A minibinder against the sulfur reduction protein DsrE

A phenylalanine at the very end of the target chain marked this site, closing an exposed edge strand that ran beside a short helix. The target was the sulfur reduction protein DsrE from Nitrospirota, possibly a single domain of it, and the binder had 72 residues. All structures and effects described here came from computational prediction, and none was confirmed by experiment.

Target sequence: MKTLFLISSAPDTTEFRTAYRTAREMHADVCLLQSAVYASRGLDDKGLFVMSDDMHLRGIGNEETTATVIDYNRLVDMLTEADKVIGIF

Starting binder: DKEIIFEFSNRDPSAIQEFFRELLKALPKRKKKSKNKKEKKRLSLLSELLSLISKKISDPDGDIVFIFPRPQ

Co-folded model of the target and the binder:
Amino acid sequence: MKTLFLISSAPDTTEFRTAYRTAREMHADVCLLQSAVYASRGLDDKGLFVMSDDMHLRGIGNEETTATVIDYNRLVDMLTEADKVIGIF
Amino acid sequence: DKEIIFEFSNRDPSAIQEFFRELLKALPKRKKKSKNKKEKKRLSLLSELLSLISKKISDPDGDIVFIFPRPQ
Repeated sequence: MKTLFLISSAPDTTEFRTAYRTAREMHADVCLLQSAVYASRGLDDKGLFVMSDDMHLRGIGNEETTATVIDYNRLVDMLTEADKVIGIF
Repeated sequence: DKEIIFEFSNRDPSAIQEFFRELLKALPKRKKKSKNKKEKKRLSLLSELLSLISKKISDPDGDIVFIFPRPQ
């Protein structure tokens, strides 16, 4: 079963912390969107993806993260490959 | 057979609407780049599902769960 978490909440929220911990326990992929992209600076985990447009809007450079930087075209592919998609907005 | 399960919290309706707007903009471009009929069909079904979900999210009513039927 291939699960993808989409997390939009800021990293200092309960929603983010709970969702990220759950995704790690399930060995699910995580895509950081919107305010969640700030977490990309502090996380060095496998299966972590971050939306380029949201990074750009917030002044985060690609060199500031080890996460895989993606665009929405790649995210579409990830959605079609997943068995379950969980969105935390 | 696989189900595609979408489960969304809807605590920030503007955030989730922005997400669906961007995603729905990307789908036509991805469909044009598709190499085969099965992939195009899957992308079309995804596009229809996301359009339906996007309309329901404009009415904030909490968490939203959809179960997409398996193709036979």

In the starting model, binder residues 5 to 9 formed a strand that paired with the target's edge strand at Asp83, Val85 and Gly87, just before the terminal Phe89. The binder's first helix lay across Phe89 and the target helix bearing Tyr72, Val76 and Leu79, while its second helix reached Thr80. Each round altered the current lead, at first the starting binder, and was compared with it.

1. E3Q/A15R/F19Q changed the binder's Glu3, which grazed the target's Asp83, Ala15, whose backbone hydrogen-bonded to Gln34, and Phe19, which packed against Leu6, Leu33, Tyr72, Leu75 and Phe89. Should this set be adopted, the prediction was that the target would be held far more weakly. No reliable pose emerged. A polar glutamine in a hydrophobic pocket was a likely cause, although the bulky arginine could also have contributed.

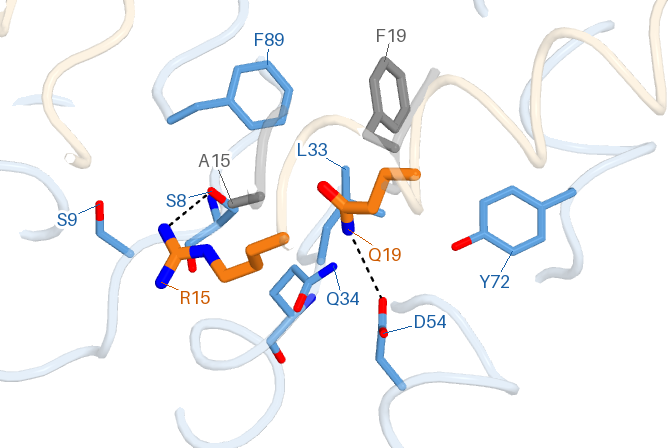
F19Q and A15R near the target's Leu33, Gln34, Tyr72 and Phe89, with old side chains in gray, new ones in orange and target residues in blue. Dashes in these pictures mark polar contacts in a single prediction; the description keeps to bonds found in a majority of the models.

2. L27V shortened a leucine of the binder's first helix that rested on the target's Val76. For this variant, predicted association was on par with the current lead, which was retained. Valine kept the Val76 contact. The binder's Lys2 gained backbone partners at the target's Leu79 and Thr80 while some strand pairing was lost, and these changes may have offset each other.

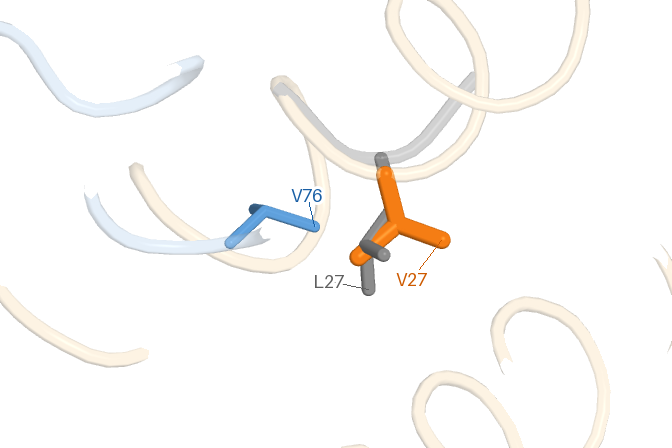
L27V beside the target's Val76.

3. F19W/L27F enlarged two binder residues, Phe19 in the hydrophobic pocket and Leu27 on the target's Val76. The pair appeared to have little effect on predicted binding and was not kept. Trp19 preserved the pocket contacts and added the target's Leu79, whereas Phe27 found no stable partner. The pocket seemed to have room for a larger ring, though a gain at one position could have masked a loss at the other.

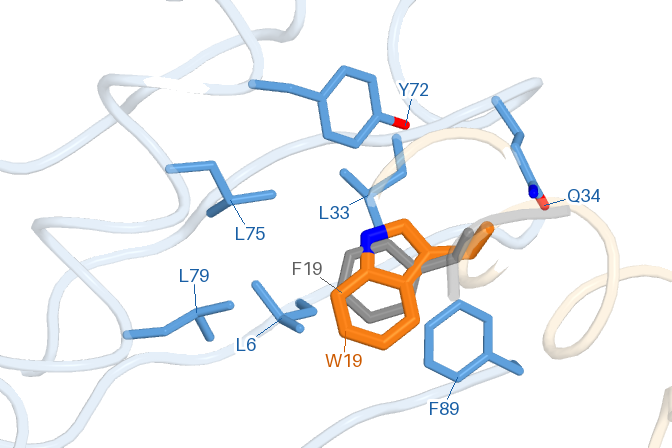
F19W among the target's Leu6, Leu33, Tyr72, Leu75, Leu79 and Phe89.

4. E18I/A26G/R30T altered the binder's first helix, where Glu18 lay near the target's like-charged Asp54, Ala26 packed on Tyr72 and Arg30 formed a salt bridge with Asp77. With these substitutions, the target was expected to be held more weakly. The pose moved, Ile18 only brushed Gln34, Gly26 hardly reached Tyr72 and Asn73, and Thr30 lost contact. Glycine may have loosened the helix as well as removing packing, but its share could not be separated.

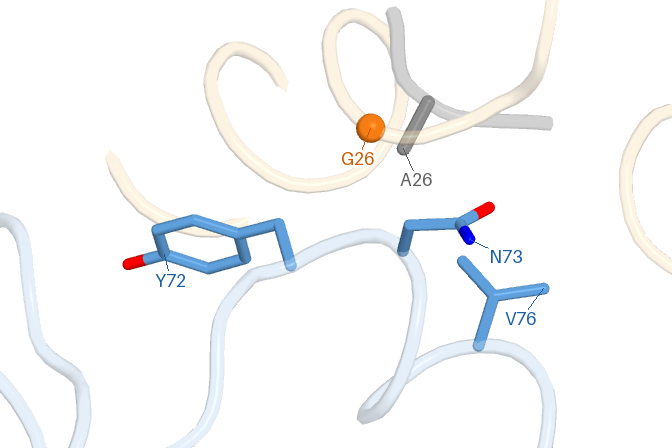
A26G near the target's Tyr72, Asn73 and Val76.

5. R11L/R30A/L46V removed the binder's salt bridges from Arg11 to the target's Glu15 and from Arg30 to Asp77, and trimmed Leu46, which lightly touched Val76, Leu79 and Thr80. Modelled association was about level with the current lead, and the set was dropped. Leu11 grazed Phe89, Ala30 had no steady partner and Val46 packed on Val76. Neither bridge seemed essential, although a new one between the binder's Glu7 and the target's Lys84 may have compensated.

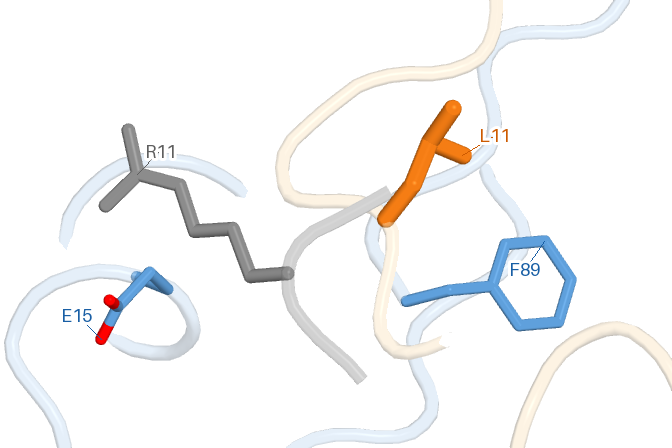
R11L near the target's Glu15 and Phe89.

6. D1S/I16L changed the binder's first residue, which had no steady contact, and Ile16, which packed on the target's Phe89. The pair appeared to improve predicted binding greatly and became the current lead. Leu16 stayed on Phe89 and Ser1 brushed Asp83. Along the binder strand, Phe6 gained the target's Leu79, Glu7 bridged to Lys84 and Phe8 reached Val85. Leucine suits a helix better than isoleucine, and losing an acid near Asp83 may also have helped, but neither substitution was tested alone.

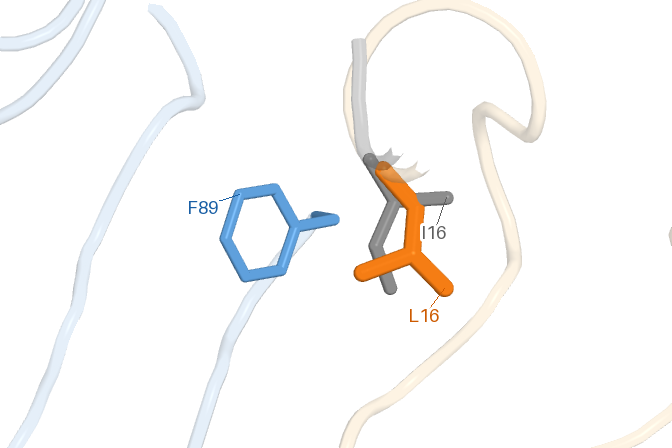
I16L against the target's Phe89.

7. F6L/E7L altered the binder strand, where Phe6 packed on the target's Leu79 and Val85, and Glu7 bridged to Lys84 while pairing with the backbone of Val85 and Gly87. Should both be adopted, the target was predicted to be held far more weakly. Leu6 of the binder reached only Val85, and Leu7 kept the backbone bonds but lost Lys84. The neighbouring strand residues also gave up contacts, suggesting that these side chains helped seat the strand.

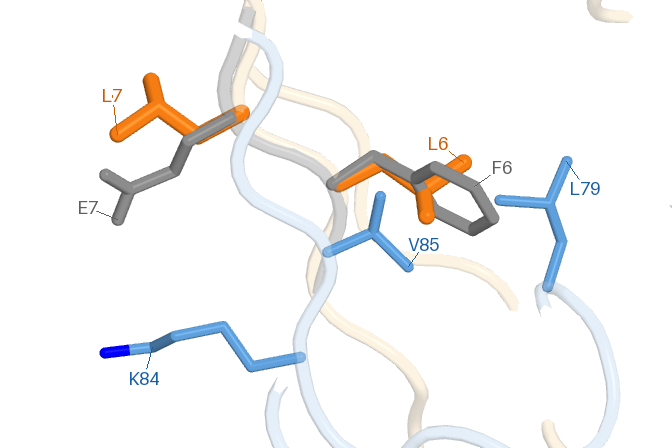
F6L and E7L beside the target's Leu79, Lys84 and Val85.

8. A15E replaced the binder alanine whose backbone bonded to the target's Gln34. For the binder carrying it, association was strongly disfavored in the model. The Gln34 bond survived, but the pose shifted and the binder's Glu3 took over from Ile5 in pairing with Asp83. Position 15 probably had little room for a long, charged side chain, a reading consistent with the arginine in round 1.

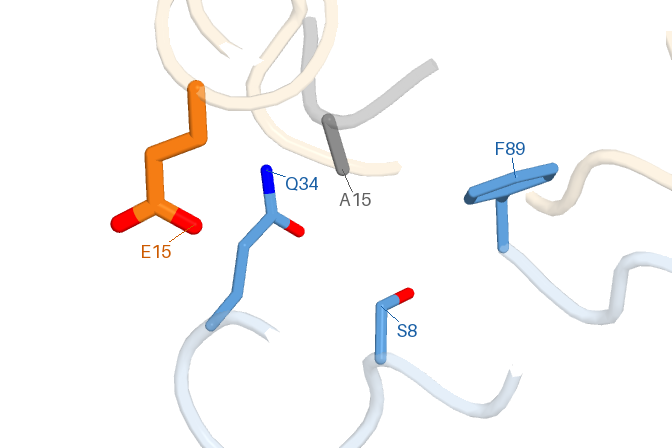
A15E near the target's Ser8, Gln34 and Phe89.

9. E18G removed the binder glutamate that sat near the target's Asp54. It appeared to impair predicted binding severely. Gly18 made no steady contact, the pose moved, and the binder's Ile5 lost its hold on Asp83 and Lys84. Relieving charge repulsion might have been expected to help, so the contacts did not explain the result. Glycine may have destabilized the helix, or the glutamate may have served a less visible role.

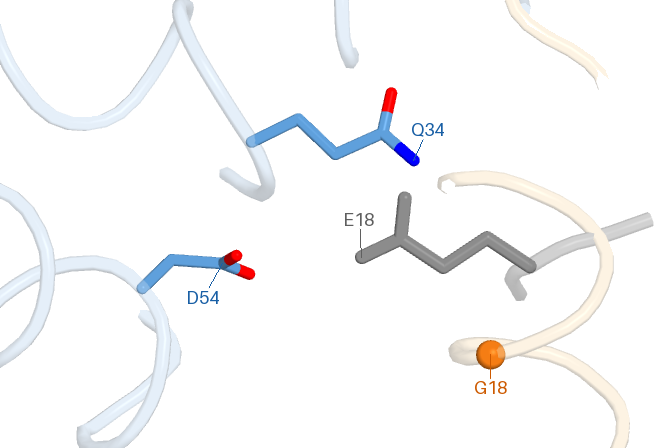
E18G near the target's Gln34 and Asp54.

10. E7L/F8I changed the binder's Glu7, partner of the target's Lys84, and Phe8, which lay over Val85 and Gly87. With the pair in place, a much weaker hold on the target was predicted. Leu7 packed on Ile88 but lost Lys84 and the backbone pairing with Val85, while Ile8 scarcely reached Gly87. The shared E7L in this round and round 7 pointed to a role for the glutamate, without isolating it.

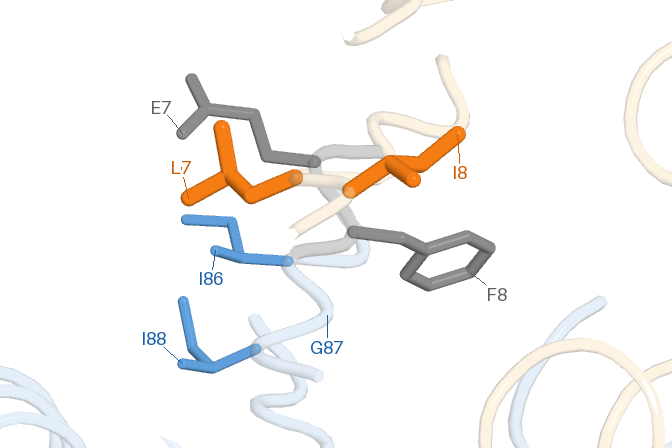
E7L and F8I near the target's Ile86, Gly87 and Ile88, with the old binder laid onto the new pose.

11. E18R/R70S reversed the binder's charge near the target's Asp54 and replaced Arg70, a loop residue that bridged to Asp83 and bonded to the backbone of Thr80 and Ala82. Computed association was strongly disfavored relative to the current lead. Neither new residue made a steady contact, so no bridge to Asp54 materialized, and the pose shifted. Losing the Arg70 anchor was one plausible cause, but changing Glu18 alone had already been costly.

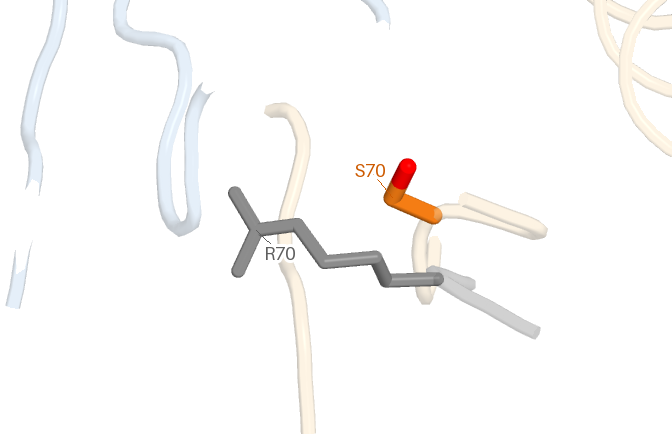
R70S, with the old binder laid onto the new pose and no target residue close enough to be drawn.

12. L27V again shortened the binder leucine on the target's Val76, now in the D1S/I16L background. It appeared to improve predicted binding and was carried into the current lead. Val27 still packed on Val76, while the binder's Ile4, Phe6 and Phe8 each lost a packing contact, which left the gain unexplained. Given the even result in round 2, the benefit seemed to depend on the surrounding sequence.

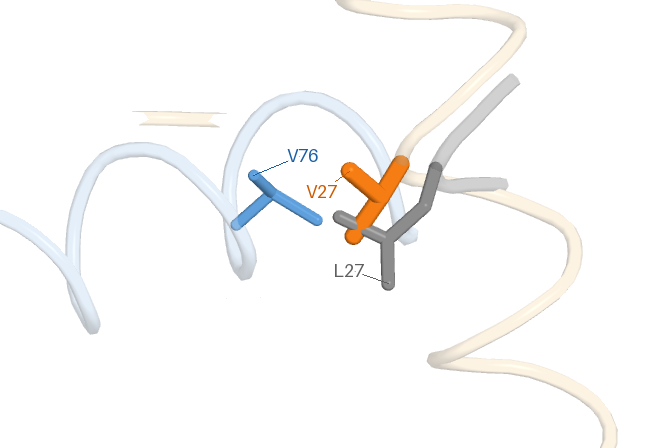
L27V against the target's Val76.

13. K2L/E7N/K32R changed the binder's Lys2 and Lys32, neither in steady contact, and Glu7, which bridged to the target's Lys84 and paired with Val85 and Gly87. Should the set be adopted, the target was expected to be held far more weakly. Asn7 paired with Gly87 and Phe89 instead, Leu2 and Glu3 met Lys84, and Arg32 stayed clear. The strand had apparently slid by two residues, perhaps because Glu7 no longer held it in register.

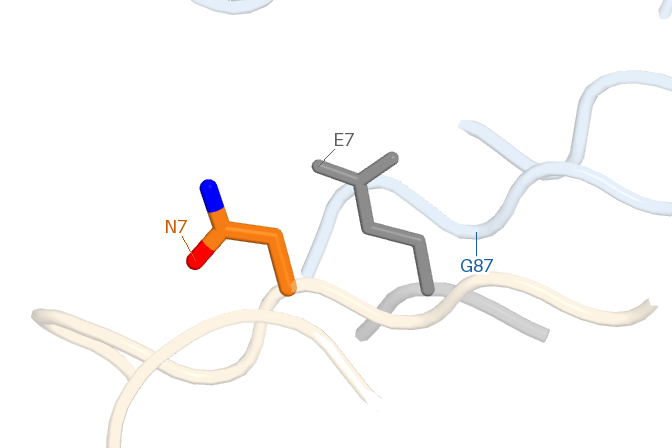
E7N near the target's Gly87, with the old binder laid onto the new pose.

14. F8I alone replaced the binder ring that covered the target's Gly87 and Phe89. For this binder, predicted association was disfavored relative to the current lead. Ile8 kept Phe89 but no longer packed on Gly87. Glycine leaves a hollow on the face of a strand, which a flat aromatic ring probably filled better than a short, branched side chain.

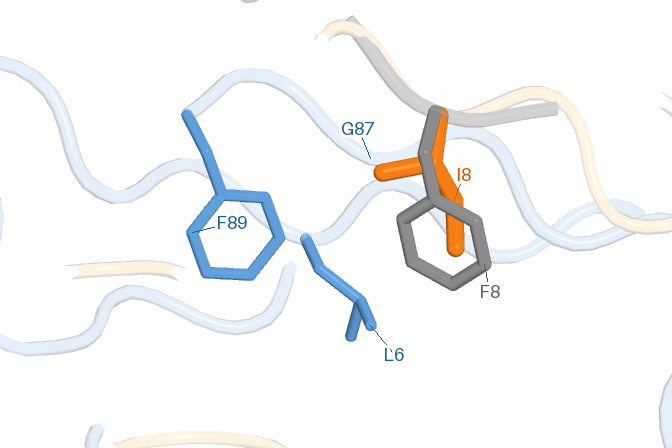
F8I near the target's Leu6, Gly87 and Phe89.

15. L43F enlarged a residue of the binder's second helix that only skimmed the target's Val76 and Thr80. It appeared to impair modelled binding. Phe43 did pack on both residues, but the binder's Phe19 lost contact with Leu75. Extra bulk at the rim may have disturbed the seating of the first helix in the pocket.

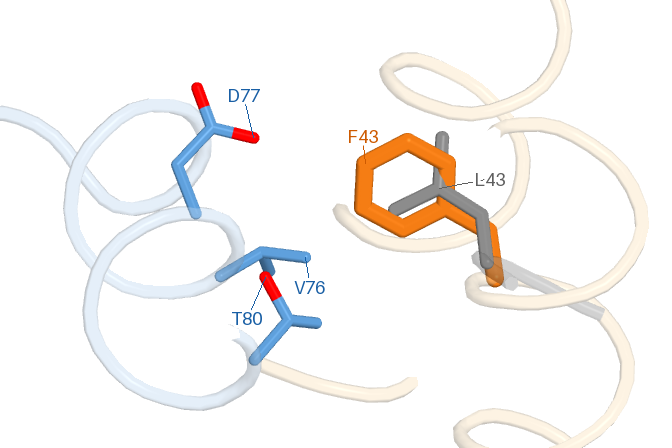
L43F beside the target's Val76, Asp77 and Thr80.

16. E22N replaced a binder glutamate that lay against the target's Tyr72. With it, the predicted hold on the target was weaker. Asn22 still touched Tyr72, but the binder's Arg70 lost its links to Ala82 and Asp83. Asparagine offers little nonpolar surface to a ring and is a poor helix former, either of which could have mattered.

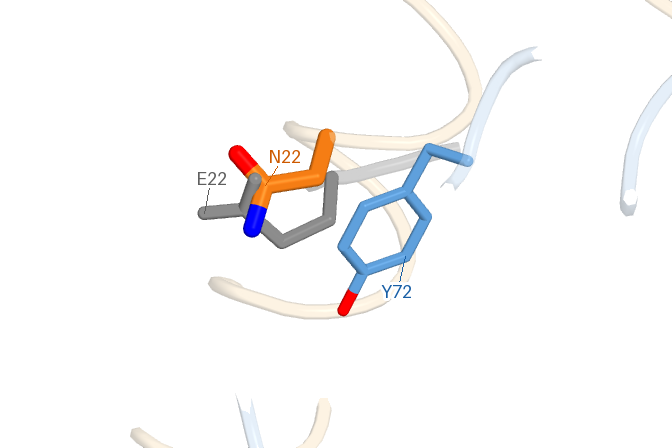
E22N against the target's Tyr72.

17. S1H/S9L/E22I changed the binder's Ser1, which grazed the target's Asp83, Ser9, which bonded to the backbone of Gly87 and Phe89, and Glu22 on Tyr72. Predicted association was favored, and this variant became the current lead. Leu9 paired backbone to backbone with both Gly87 and Phe89 and packed on Ile88, Ile22 stayed on Tyr72, and His1 had no steady partner. Added hydrophobic cover at positions 9 and 22 was the likely source, though the credit could not be divided.

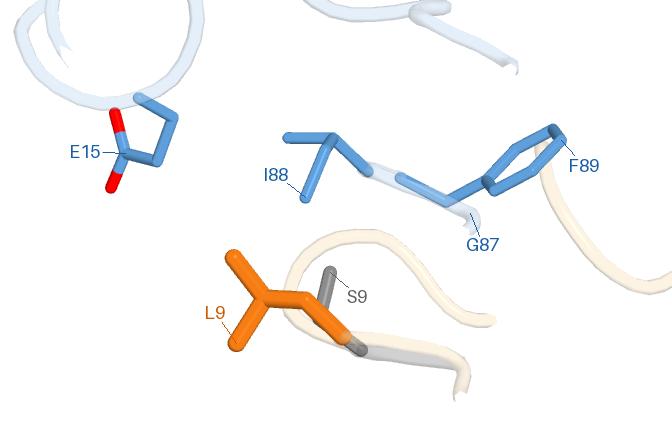
S9L near the target's Glu15, Gly87, Ile88 and Phe89.

18. E18R/L23Q/L46V altered the binder's Glu18, now just touching the target's Gln34, Leu23, which packed on Leu79, and Leu46, at the fringe of Val76, Leu79 and Thr80. The set appeared to impair predicted binding severely, and no dependable pose was found. Glutamine in the hydrophobic seam and the loss of Glu18 were both suspects. L46V seemed less so, having been part of the neutral set in round 5.

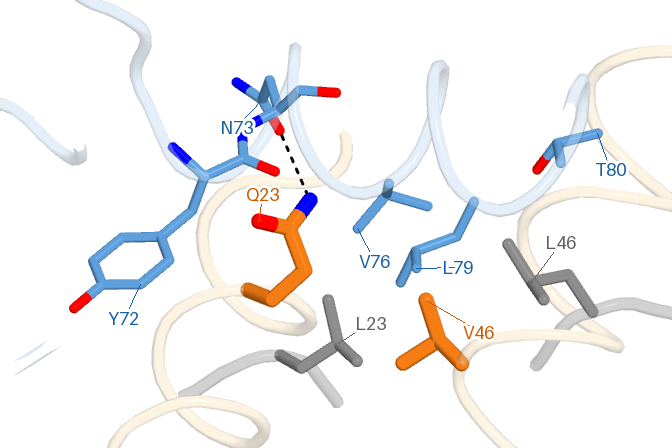
L23Q and L46V near the target's Tyr72, Val76, Leu79 and Thr80.

19. R11S shortened the binder arginine that bridged to the target's Glu15 and paired with the backbone of Phe89. Should it be adopted, the target was predicted to be held about equally tightly, and the current lead was retained. Ser11 lost the bridge but kept the backbone bond. As in round 5, the charge pair seemed dispensable, perhaps because it was exposed to solvent.

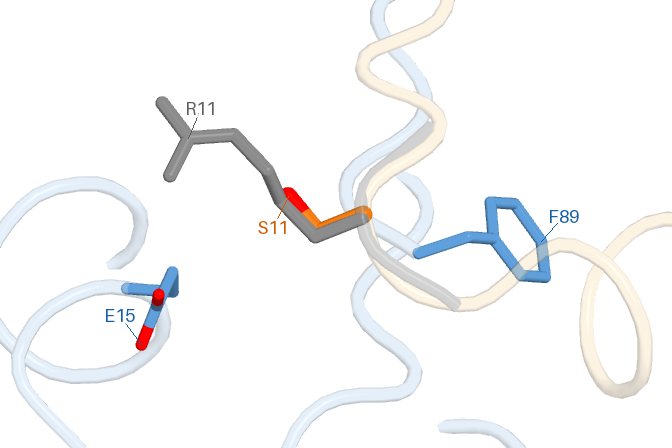
R11S near the target's Glu15 and Phe89.

The best design overall came from round 17 and differed from the start by D1H/S9L/I16L/E22I/L27V. It was predicted to bind far better than the starting binder, with a confidently modelled interface.

Final binder: HKEIIFEFLNRDPSALQEFFRILLKAVPKRKKKSKNKKEKKRLSLLSELLSLISKKISDPDGDIVFIFPRPQ

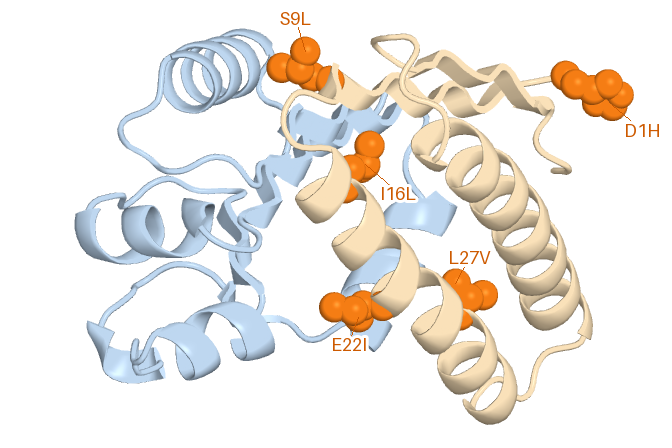
The final complex, with the target in pale blue, the binder in pale orange and side chains that differ from the start as orange spheres.

For this target, the predictions favored a binder strand paired in register from the target's Asp83 to Phe89. That strand did best with Glu7 opposite Lys84, an aromatic ring at position 8 over Gly87, and, within a combined change, leucine at position 9 on Ile88. On the binder's first helix they favored a small residue at 15, leucine at 16 on Phe89, and a large aromatic at 19 in the pocket formed by the target's Leu6, Leu33, Tyr72, Leu75 and Phe89. Nonpolar side chains at binder positions 22, 23, 26 and 27 completed the cover of the target's Tyr72, Val76 and Leu79.

The predictions disfavored long charged residues at binder position 15, asparagine at 22 and added bulk at 43. Polar residues at 19 and 23 and the loss of Arg70 were also unfavorable, though seen only in combinations. Every variant that replaced the binder's Glu18 fared worse despite the target's nearby Asp54, whereas the salt bridges from the binder's Arg11 and Arg30 seemed optional.